The target is a transcription factor of the ArsR/SmtB family from Micrococcales, or possibly one domain of it. Members of this family typically bind DNA through a winged helix-turn-helix fold.

Target sequence: MSTEVTARTSVLRALADPVRARVVEELAAGPQPAGELARRVGVSAPTMSKHLRTLLAAGLVVDARGEGDARLRVFRLDGGPVEEVRTWLDRVQAGWDEQLAAYRRHVELRTTTGADG

The starting binder was an antibody Fv: VH: EVQLQESGPSLVKPSQTLSLTCSVTGDSIADGDWSWIRKFPGNKLEYMGYIWFSGEIEYHPSLKSRISITRDTSKNQYYLQLNSVTTEDTATYYCARDDEGYWGQGTSVTVSS VL: DIVLTQSPATLSVTPGDSVSLSCRASQSVSSYLHWYQQKSHESPRLLIKYTDELASGIPSRFSGSGSGTDFTLSINSVETEDFGMYFCQQDLRQPLTFGGGTKLEIK

Modelled complex:
């Protein structure tokens, strides 16, 4: 229970930075080496290195190391943490929709039974 | 405790190659980010080059044509070569673990005939 | 290139004084601004990373603030061991650049 909340909070905290959000958007289009990410996002090597380490630590990004070639390090998104955040948001939305549906039924019941005008 | 120590010649003649070694203890150079930085007379500091934790290397654009940075993880050392030096390359040279902000003691290099 | 301008060039103080050192960037570096101290005959030492994060082992009398283009290093109650050079450094954009330094000296 507290582990799931802690993991979700870590992911949200990692995504709250503009550079890291941009990195996630770039990796959504496919795996990339670190140097390519730095060039596409437009930040220096040390800045990208810091952000990649933060994303790796949060589990949002994984080191793929290129299949069969250890010299070809690429980074990709791990769908699991993103899915967890999305699922949590869906549960919150579903709860709100249920409250609205319950309210509508209450109002309709009053009008169809002829209660108070 | 991470420690870095620069070594190499203190005097180099113009047009020759400056070669420096950074010896690292207390951690592996295969982890972390590592750099070479120099301080000119008058206290001006300049990043020369950078080794990513991934192993990728980047150089300062003005030095790109004459600089080479390499490493030997088995010796836990990394190296600077600066070709075709001039008197304007006279500086104190530092190696550094960039992601932790640890610097070596620095080594003074004079380029003179 | 992002130019970092430090002021004043020299600051003369008495131990016990509280001081502020300024670093101004020619364009925004967001929060990617770091402060180094270099005492005579020593290597630079990281004091503050990312504007306001105190580096490991640095006394709490040091603090950093600012954002974007204007940054300040503050030293509350200067001690004799604090005299020396202070440099700011940005690492948001290549090439990585340092300020020209502020010399903190005894009055």
């Amino acid at each position: 229970m507290s582990t799931e909340v802690t993991a979700r909070t870590s992911v949200l905290r990692a995504l709250a930075d503009p550079v890291r959000a941009r990195v996630v958007e770039e990796l959504a289009a496919g795996p990339q080496p670190a140097g390519e990410l730095a060039r596409r996002v437009g930040v220096s090597a040390p800045t990208m290195s810091k952000h990649l380490r933060t994303l790796l630590a949060a589990g949002l990004v994984v080191d793929a190391r290129g299949e069969g070639d250890a010299r070809l390090r690429v980074f990709r998104l791990d769908g699991g943490p993103v899915e967890e955040v999305r699922t949590w948001l869906d549960r919150v939305q579903a709860g709100w929709d249920e409250q609205l549906a319950a309210y509508r039924r209450h109002v309709e019941l009053r009008t169809t039974t002829g209660a108070d005008g | 405790e991470v420690q870095l120590q620069e070594s190499g010649p203190s005097l180099v003649k113009p047009s020759q190659t400056l070669s420096l070694t950074c010896s690292v203890t207390g951690d592996s150079i295969a982890d972390g980010d590592w750099s070479w930085i120099r301080k000119f007379p008058g206290n001006k500091l300049e990043y020369m080059g950078y080794i990513w934790f991934s192993g990728e290397i980047e150089y300062h654009p003005s030095l790109k044509s004459r600089i080479s940075i390499t490493r030997d993880t088995s010796k836990n050392q990394y190296y600077l070569q600066l070709n075709s030096v001039t008197t304007e390359d006279t500086a104190t040279y530092y190696c550094a673990r960039d992601d932790e902000g640890y610097w070596g003691q620095g080594t003074s290099v004079t380029v003179s005939s | 290139d992002i130019v970092l301008t430090q002021s004043p060039a020299t600051l003369s103080v008495t131990p016990g004084d509280s001081v502020s050192l300024s670093c101004r960037a020619s364009q925004s570096v967001s929060s990617y601004l770091h402060w180094y101290q270099q005492k005579s005959h020593e290597s630079p030492r990281l004091l503050i990373k990312y504007t306001d994060e105190l580096a490991s082992g640095i006394p709490s009398r040091f603090s950093g603030s600012g954002s974007g283009t204007d940054f300040t290093l503050s030293i509350n109650s200067v001690e004799t061991e604090d005299f020396g050079m202070y440099f700011c450094q940005q690492d948001l954009r290549q090439p990585l650049t340092f300020g020209g330094g502020t010399k903190l000296e005894i009055k």

The site was mostly helical, taking in A34, G35, A38, R39 and much of the stretch from A45 to L56. It also included a loop from G42 to S44 and the strand residues R73 and F75. Binder residues carry H: for the heavy chain or L: for the light chain, and target residues have no prefix. Numbering is sequential along each chain rather than following an antibody scheme.

All structures and binding outcomes here were computed, not measured. Each mutant was made from, and compared with, the best design up to that point, called the parent sequence.

## Mutant 1: H:54, L:32 and L:93

The first mutant combined S to Y at position H:54, Y to H at L:32 and R to N at L:93. H:S54 had rested against R73, L:Y32 had touched T47 and hydrogen bonded to H51, and L:R93 had bonded to the G42 backbone. In a word, the prediction was neutral, and the parent sequence stayed.

H:Y54 lay against A34 and F75, while L:H32 only grazed T47 and L:N93 only grazed S44. The binder also shifted: H:Y50 left A45 and P46, and H:W52 traded A34 for P46. Gains may have offset losses, but the individual effects could not be separated.

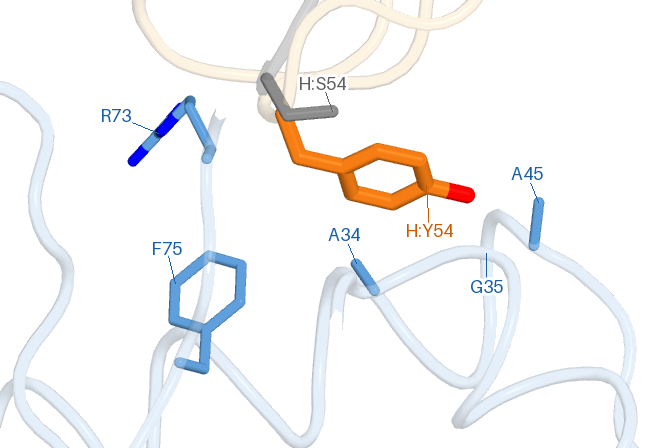
S to Y at H:54, with the old side chain in gray, the new one in orange and target residues, including A34, R73 and F75, in blue. In every panel, a dashed line is a polar contact in that particular model; the text counts only contacts that most of the models share.

## Mutant 2: L:91

Next came D to E at position L:91, in CDR-L3, where the aspartate touched P46 and made backbone hydrogen bonds with S44 and T47. Predicted affinity was essentially unchanged, so the mutation was not kept. Glutamate preserved these contacts, probably because bonds made through the backbone depend little on side-chain length.

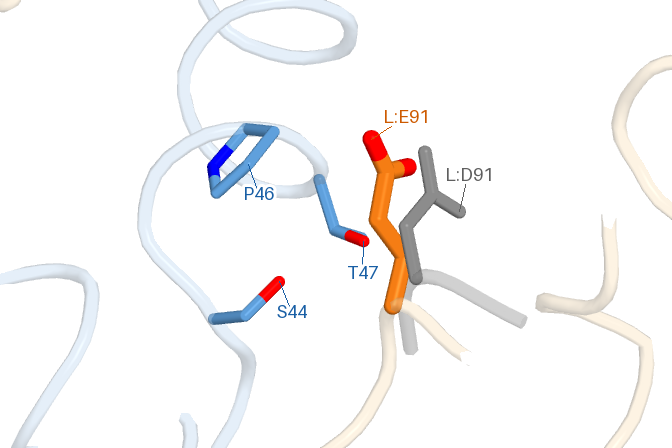
D to E at L:91, beside S44, P46 and T47.

## Mutant 3: H:33

In CDR-H1, H:D33 formed a hydrogen bond to S49 and a salt bridge with R53. Changing D to G at position H:33 yielded a binder predicted to grip less firmly than the parent sequence, and it was dropped. Its position on the target became uncertain. Glycine has no side chain, so losing the carboxylate that served both partners was the likely cause.

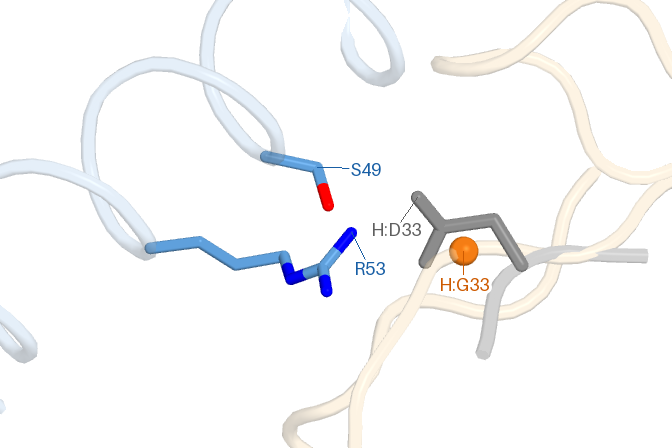
D to G at H:33, with S49 and R53.

## Mutant 4: H:54

This mutant changed S to T at position H:54, the CDR-H2 serine lying against R73. The computed change in binding was negligible, and serine stayed. Threonine, with its extra methyl group, reached both R73 and F75, but neighboring H:F53 lost touch with R73. The added contact may simply have made up for the lost one.

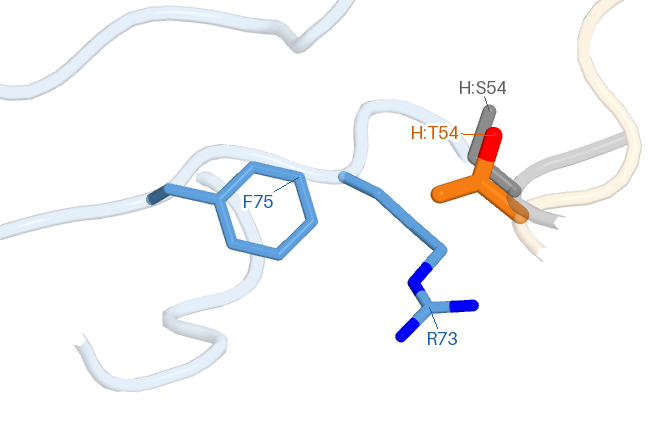
S to T at H:54, next to R73 and F75.

## Mutant 5: H:53

The mutation here was F to Y at position H:53, whose ring nestled among S49, R53, L56, R73 and F75. What it did, basically, was cut predicted binding sharply, and it was discarded.

No reliable binding geometry emerged. Tyrosine adds only a hydroxyl, but that group needs room and a hydrogen-bonding partner. A patch formed partly by L56 and F75 may have offered neither.

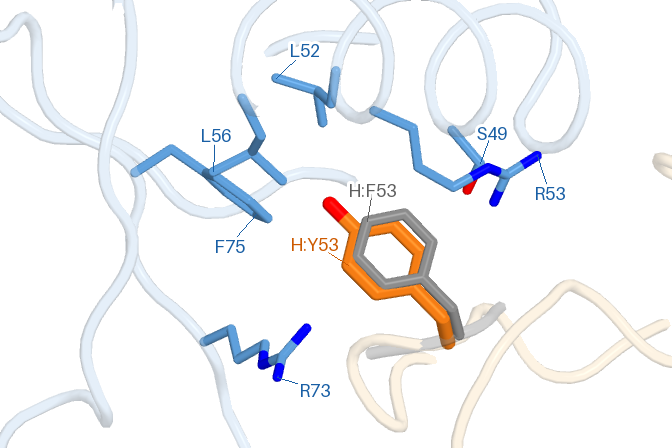
F to Y at H:53, among S49, L52, R53, L56, R73 and F75.

## Mutant 6: L:32

The sixth mutant changed Y to W at position L:32, the CDR-L1 residue that leaned on T47 and hydrogen bonded to H51. Summed up briefly, the prediction was much worse, so tyrosine remained.

The mutant could not be placed with confidence. Tryptophan lacks the hydroxyl, but the histidine in mutant 1 had also given up the H51 bond without an overall penalty, albeit alongside other mutations. The bulk of the double ring therefore seemed the likelier problem.

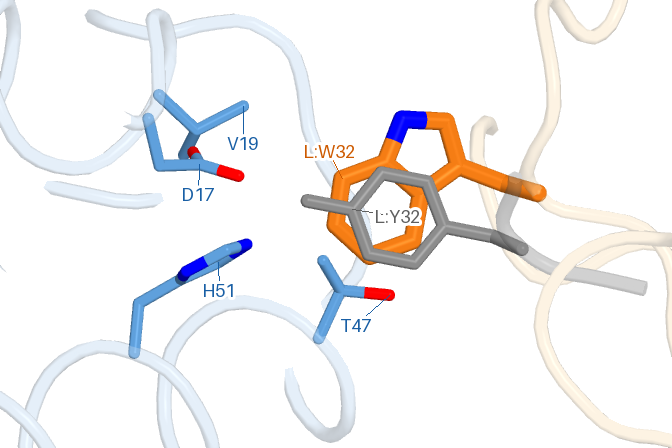
Y to W at L:32, near D17, V19, T47 and H51.

## Mutant 7: H:56

H:E56 touched A34 and hydrogen bonded to the backbone of G35. For E to A at position H:56, the predicted outcome was a loss of affinity, and the parent sequence was retained.

The modeled complex was too uncertain to read. Backbone NH groups near the start of a helix often lack partners, and a carboxylate suits them well. Alanine's methyl group cannot fill that role, which plausibly explains the loss.

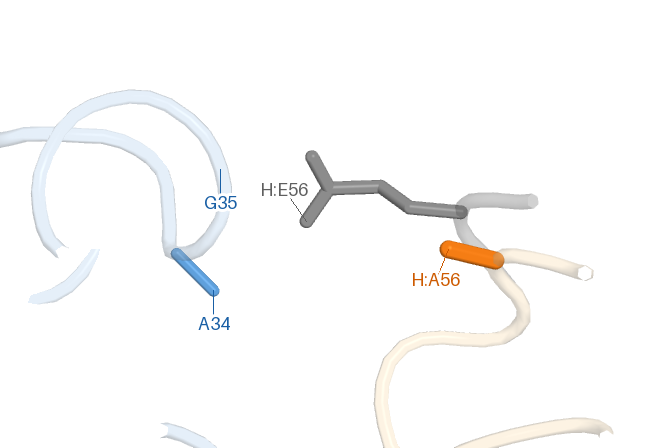
E to A at H:56, facing A34 and G35.

## Mutant 8: H:50, H:54 and H:56

This mutant combined Y to T at position H:50, S to A at H:54 and E to D at H:56. The old residues had contacted A45 and P46, R73, and A34 and G35, respectively. The resulting binder was expected to hold the target less tightly, and the set was not kept. With no dependable structure and all three side chains trimmed together, the loss could not be pinned on any one.

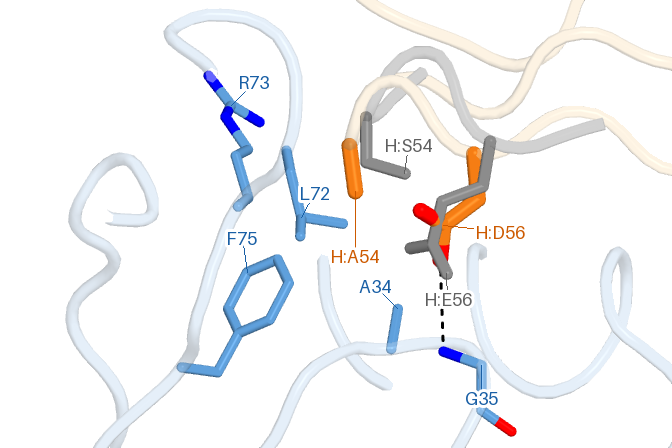
S to A at H:54 and E to D at H:56, with A34, G35, L72, R73 and F75.

## Mutant 9: H:50

Y to N at position H:50 replaced the ring that lay over A45 and P46. Modeled binding showed a large decrease, and the mutation was rejected.

The binder found no well-defined placement. Aromatic rings pack well against proline, and a short, polar asparagine probably could not cover the same surface. The threonine in mutant 8 may have had the same shortcoming.

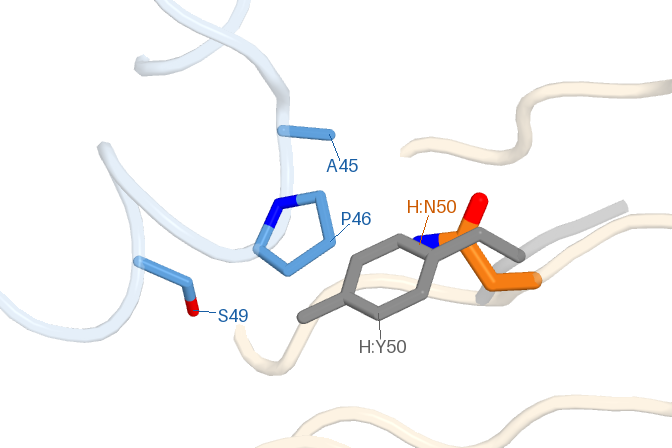
Y to N at H:50, beside A45, P46 and S49.

## Mutant 10: H:56

Here E to D at position H:56 was tried alone, shortening the side chain that touched A34 and bonded to the G35 backbone. Its effect was a large boost in predicted binding, and this mutant became the parent sequence.

Aspartate kept both interactions and also pressed against G35. Nearby, H:E58 gained contact with S44 and a hydrogen bond to the A45 backbone, while H:S54 left R73 and L:Q94 left S44. A shorter, less flexible side chain may have presented the carboxylate to the helix more favorably. In hindsight, the loss in mutant 8 probably involved its other mutations.

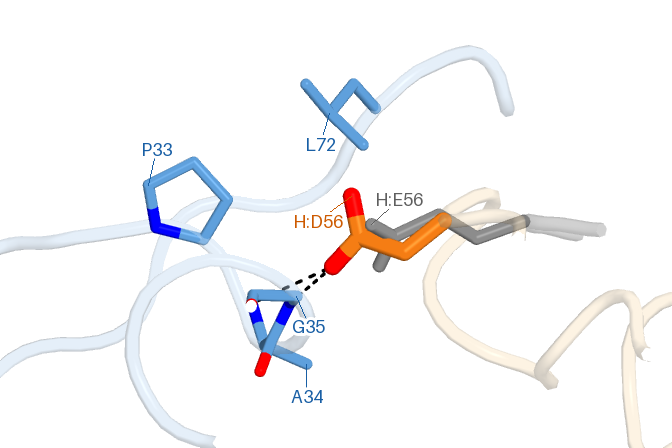
E to D at H:56, near P33, A34, G35 and L72.

## Mutant 11: L:96

The next mutation was L to V at position L:96, a CDR-L3 residue resting on P46. The prediction, in one word, was better, and valine joined H:D56 in the parent sequence.

Valine still touched P46. H:Y50 gained contact with S49 and H:S54 returned to R73, although H:D56 no longer packed against G35, nor H:E58 against S44. The smaller hydrophobic side chain may have let the surrounding residues settle more comfortably, but the contacts gave no clear explanation.

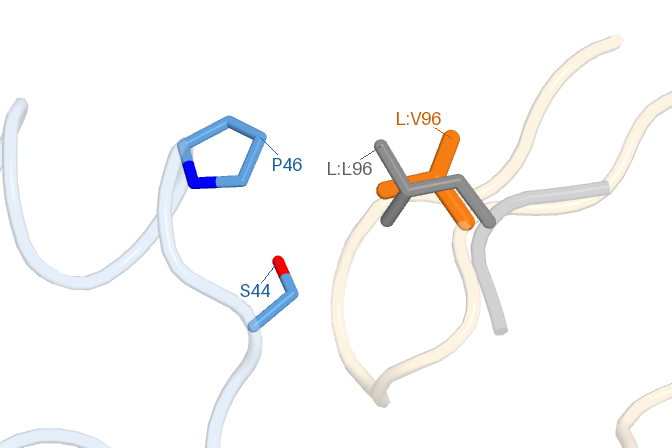
L to V at L:96, with S44 and P46.

## Mutant 12: L:93

R to K at position L:93 exchanged the residue that hydrogen bonded to the G42 backbone. No real change in affinity was predicted, and the parent sequence stood. Lysine made the same bond, while H:Y50 lost its contact with S49. Both side chains are long hydrogen-bond donors, which may be why they seemed interchangeable.

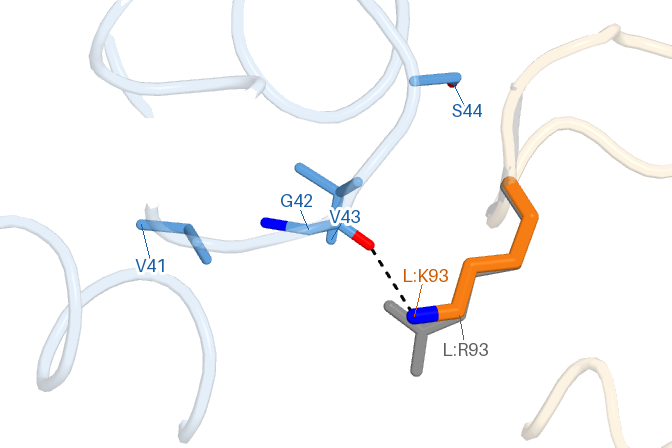
R to K at L:93, alongside V41, G42, V43 and S44.

## Mutant 13: L:94

In the current parent sequence, L:Q94 touched S44. Changing Q to N at position L:94 gave a binder predicted to grip about as firmly, and it was not carried forward.

The shorter amide still reached S44. H:Y50 gained a hydrogen bond to S49 and H:E58 regained S44, while H:D56 lost a bond it had been making to the A34 backbone. These small rearrangements appeared to cancel out.

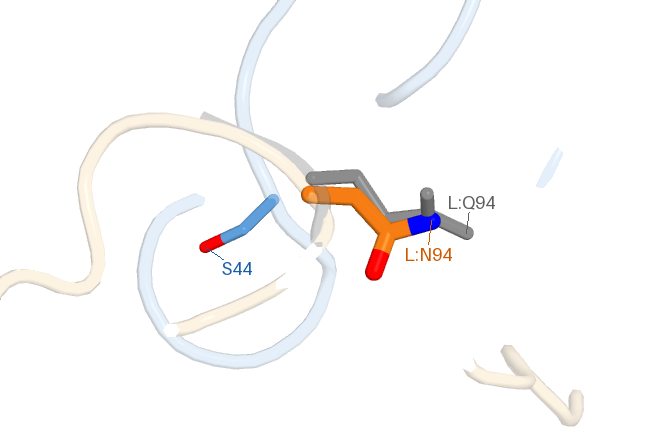
Q to N at L:94, next to S44.

## Mutant 14: H:52, L:91 and L:93

This mutant combined W to F at position H:52, D to E at L:91 and R to K at L:93. H:W52 had covered A34, A38, A45, M48 and S49. L:D91 had its P46 contact and backbone bonds with S44 and T47, plus a further hydrogen bond to T47, and L:R93 bonded to the G42 backbone. Computed binding increased, and all three mutations entered the parent sequence.

H:F52 traded A38 for G35 and kept the rest. L:E91 lost only the extra T47 bond, and L:K93 still reached G42. H:E58 exchanged its A45 backbone bond for a salt bridge with R39.

Both light-chain mutations had been neutral alone in earlier backgrounds, so a better fit by the smaller ring is a tempting explanation. Phenylalanine was never tested separately, however, and the credit belongs to the combination.

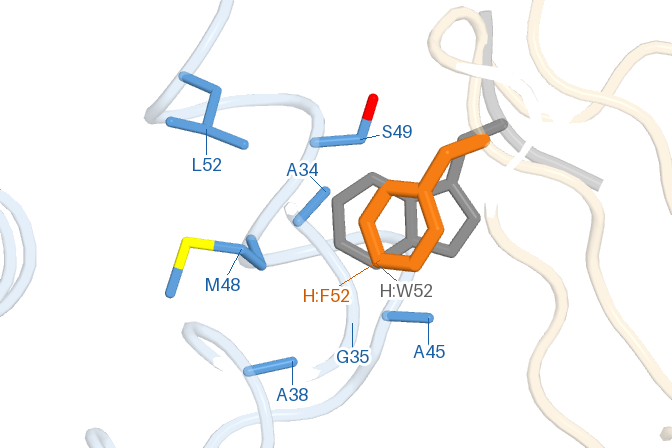
W to F at H:52, among A34, G35, A38, A45, M48, S49 and L52.

## Mutant 15: H:31

D to L at position H:31 altered a CDR-H1 residue whose backbone hydrogen bonded to R53. Basically, it left predicted binding as it was, and aspartate stayed. Leucine kept the bond, and H:Y50 picked up one to S49. Because H:31 engaged the target through its main chain, its side chain probably mattered little.

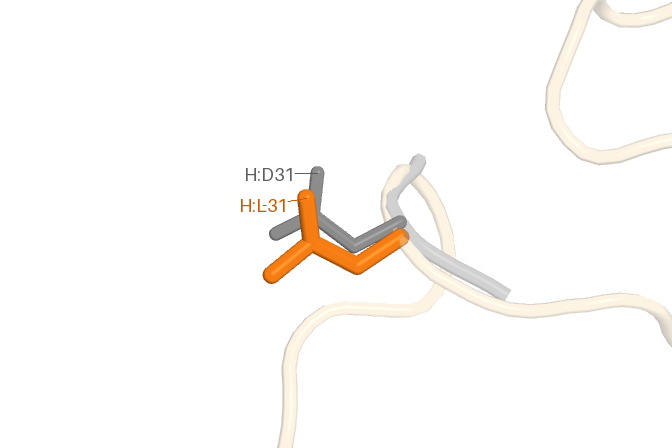
D to L at H:31, with no target residue close enough to be drawn.

## Mutant 16: H:57, H:98 and L:94

This mutant brought together I to T at position H:57, D to W at H:98 and Q to N at L:94. H:I57 had no consistent target contact, H:D98 in CDR-H3 only brushed P46, and L:Q94 by now just skimmed S44 and A45. The one-word prediction was neutral, and none was kept.

H:W98 settled against P46, H:T57 still made no lasting contact, and L:N94 only grazed S44. H:D56 regained G35 packing, while H:E58 recovered S44 and its A45 backbone bond but lost the R39 salt bridge. That loss may have offset the added packing.

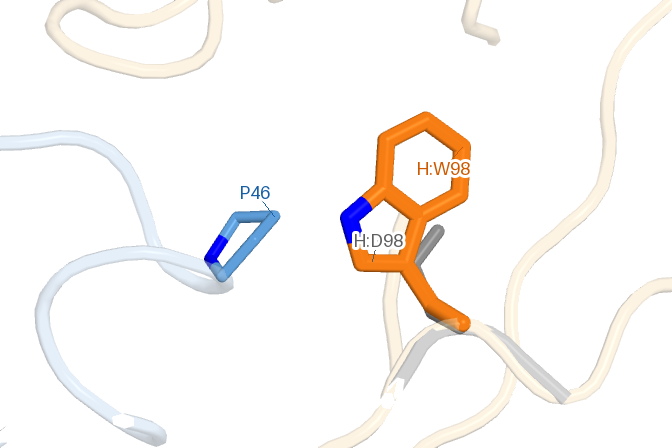
D to W at H:98, beside P46.

## The resulting design

The best design overall was mutant 14: VH: EVQLQESGPSLVKPSQTLSLTCSVTGDSIADGDWSWIRKFPGNKLEYMGYIFFSGDIEYHPSLKSRISITRDTSKNQYYLQLNSVTTEDTATYYCARDDEGYWGQGTSVTVSS VL: DIVLTQSPATLSVTPGDSVSLSCRASQSVSSYLHWYQQKSHESPRLLIKYTDELASGIPSRFSGSGSGTDFTLSINSVETEDFGMYFCQQELKQPVTFGGGTKLEIK

It carried W to F at H:52, E to D at H:56, D to E at L:91, R to K at L:93 and L to V at L:96. It was predicted to bind far better than the starting antibody, with a confidently modeled interface.

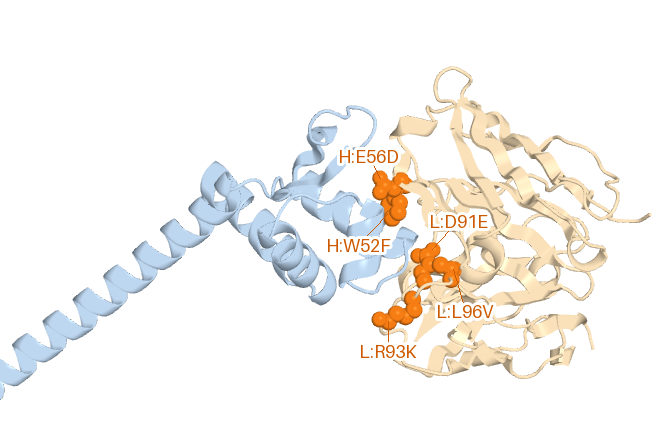
The final complex, with the target in pale blue, the binder in pale orange and the side chains that differ from the start as orange spheres.

## What this target wants

The predictions favored an aromatic core in CDR-H2: tyrosine at H:50 over A45 and P46, phenylalanine at H:53 against L56 and F75, and a ring at H:52 beside M48, where the best combination used phenylalanine. Around that core they favored acidic residues, especially aspartate at H:33 for S49 and R53, and aspartate at H:56 for the backbone of A34 and G35. H:D99 and H:E58 added salt bridges with R53 and R39, though neither was mutated.

On the light chain, the models supported keeping tyrosine at L:32 and using a compact valine at L:96 against P46. CDR-L3 held the G42 to T47 stretch largely through backbone hydrogen bonds and tolerated conservative swaps at L:91, L:93 and L:94. H:31 and H:54 also allowed some variation.

The predictions argued against stripping the carboxylate from H:33 or H:56, putting a small polar residue at H:50, adding a hydroxyl at H:53 or enlarging L:32 to tryptophan.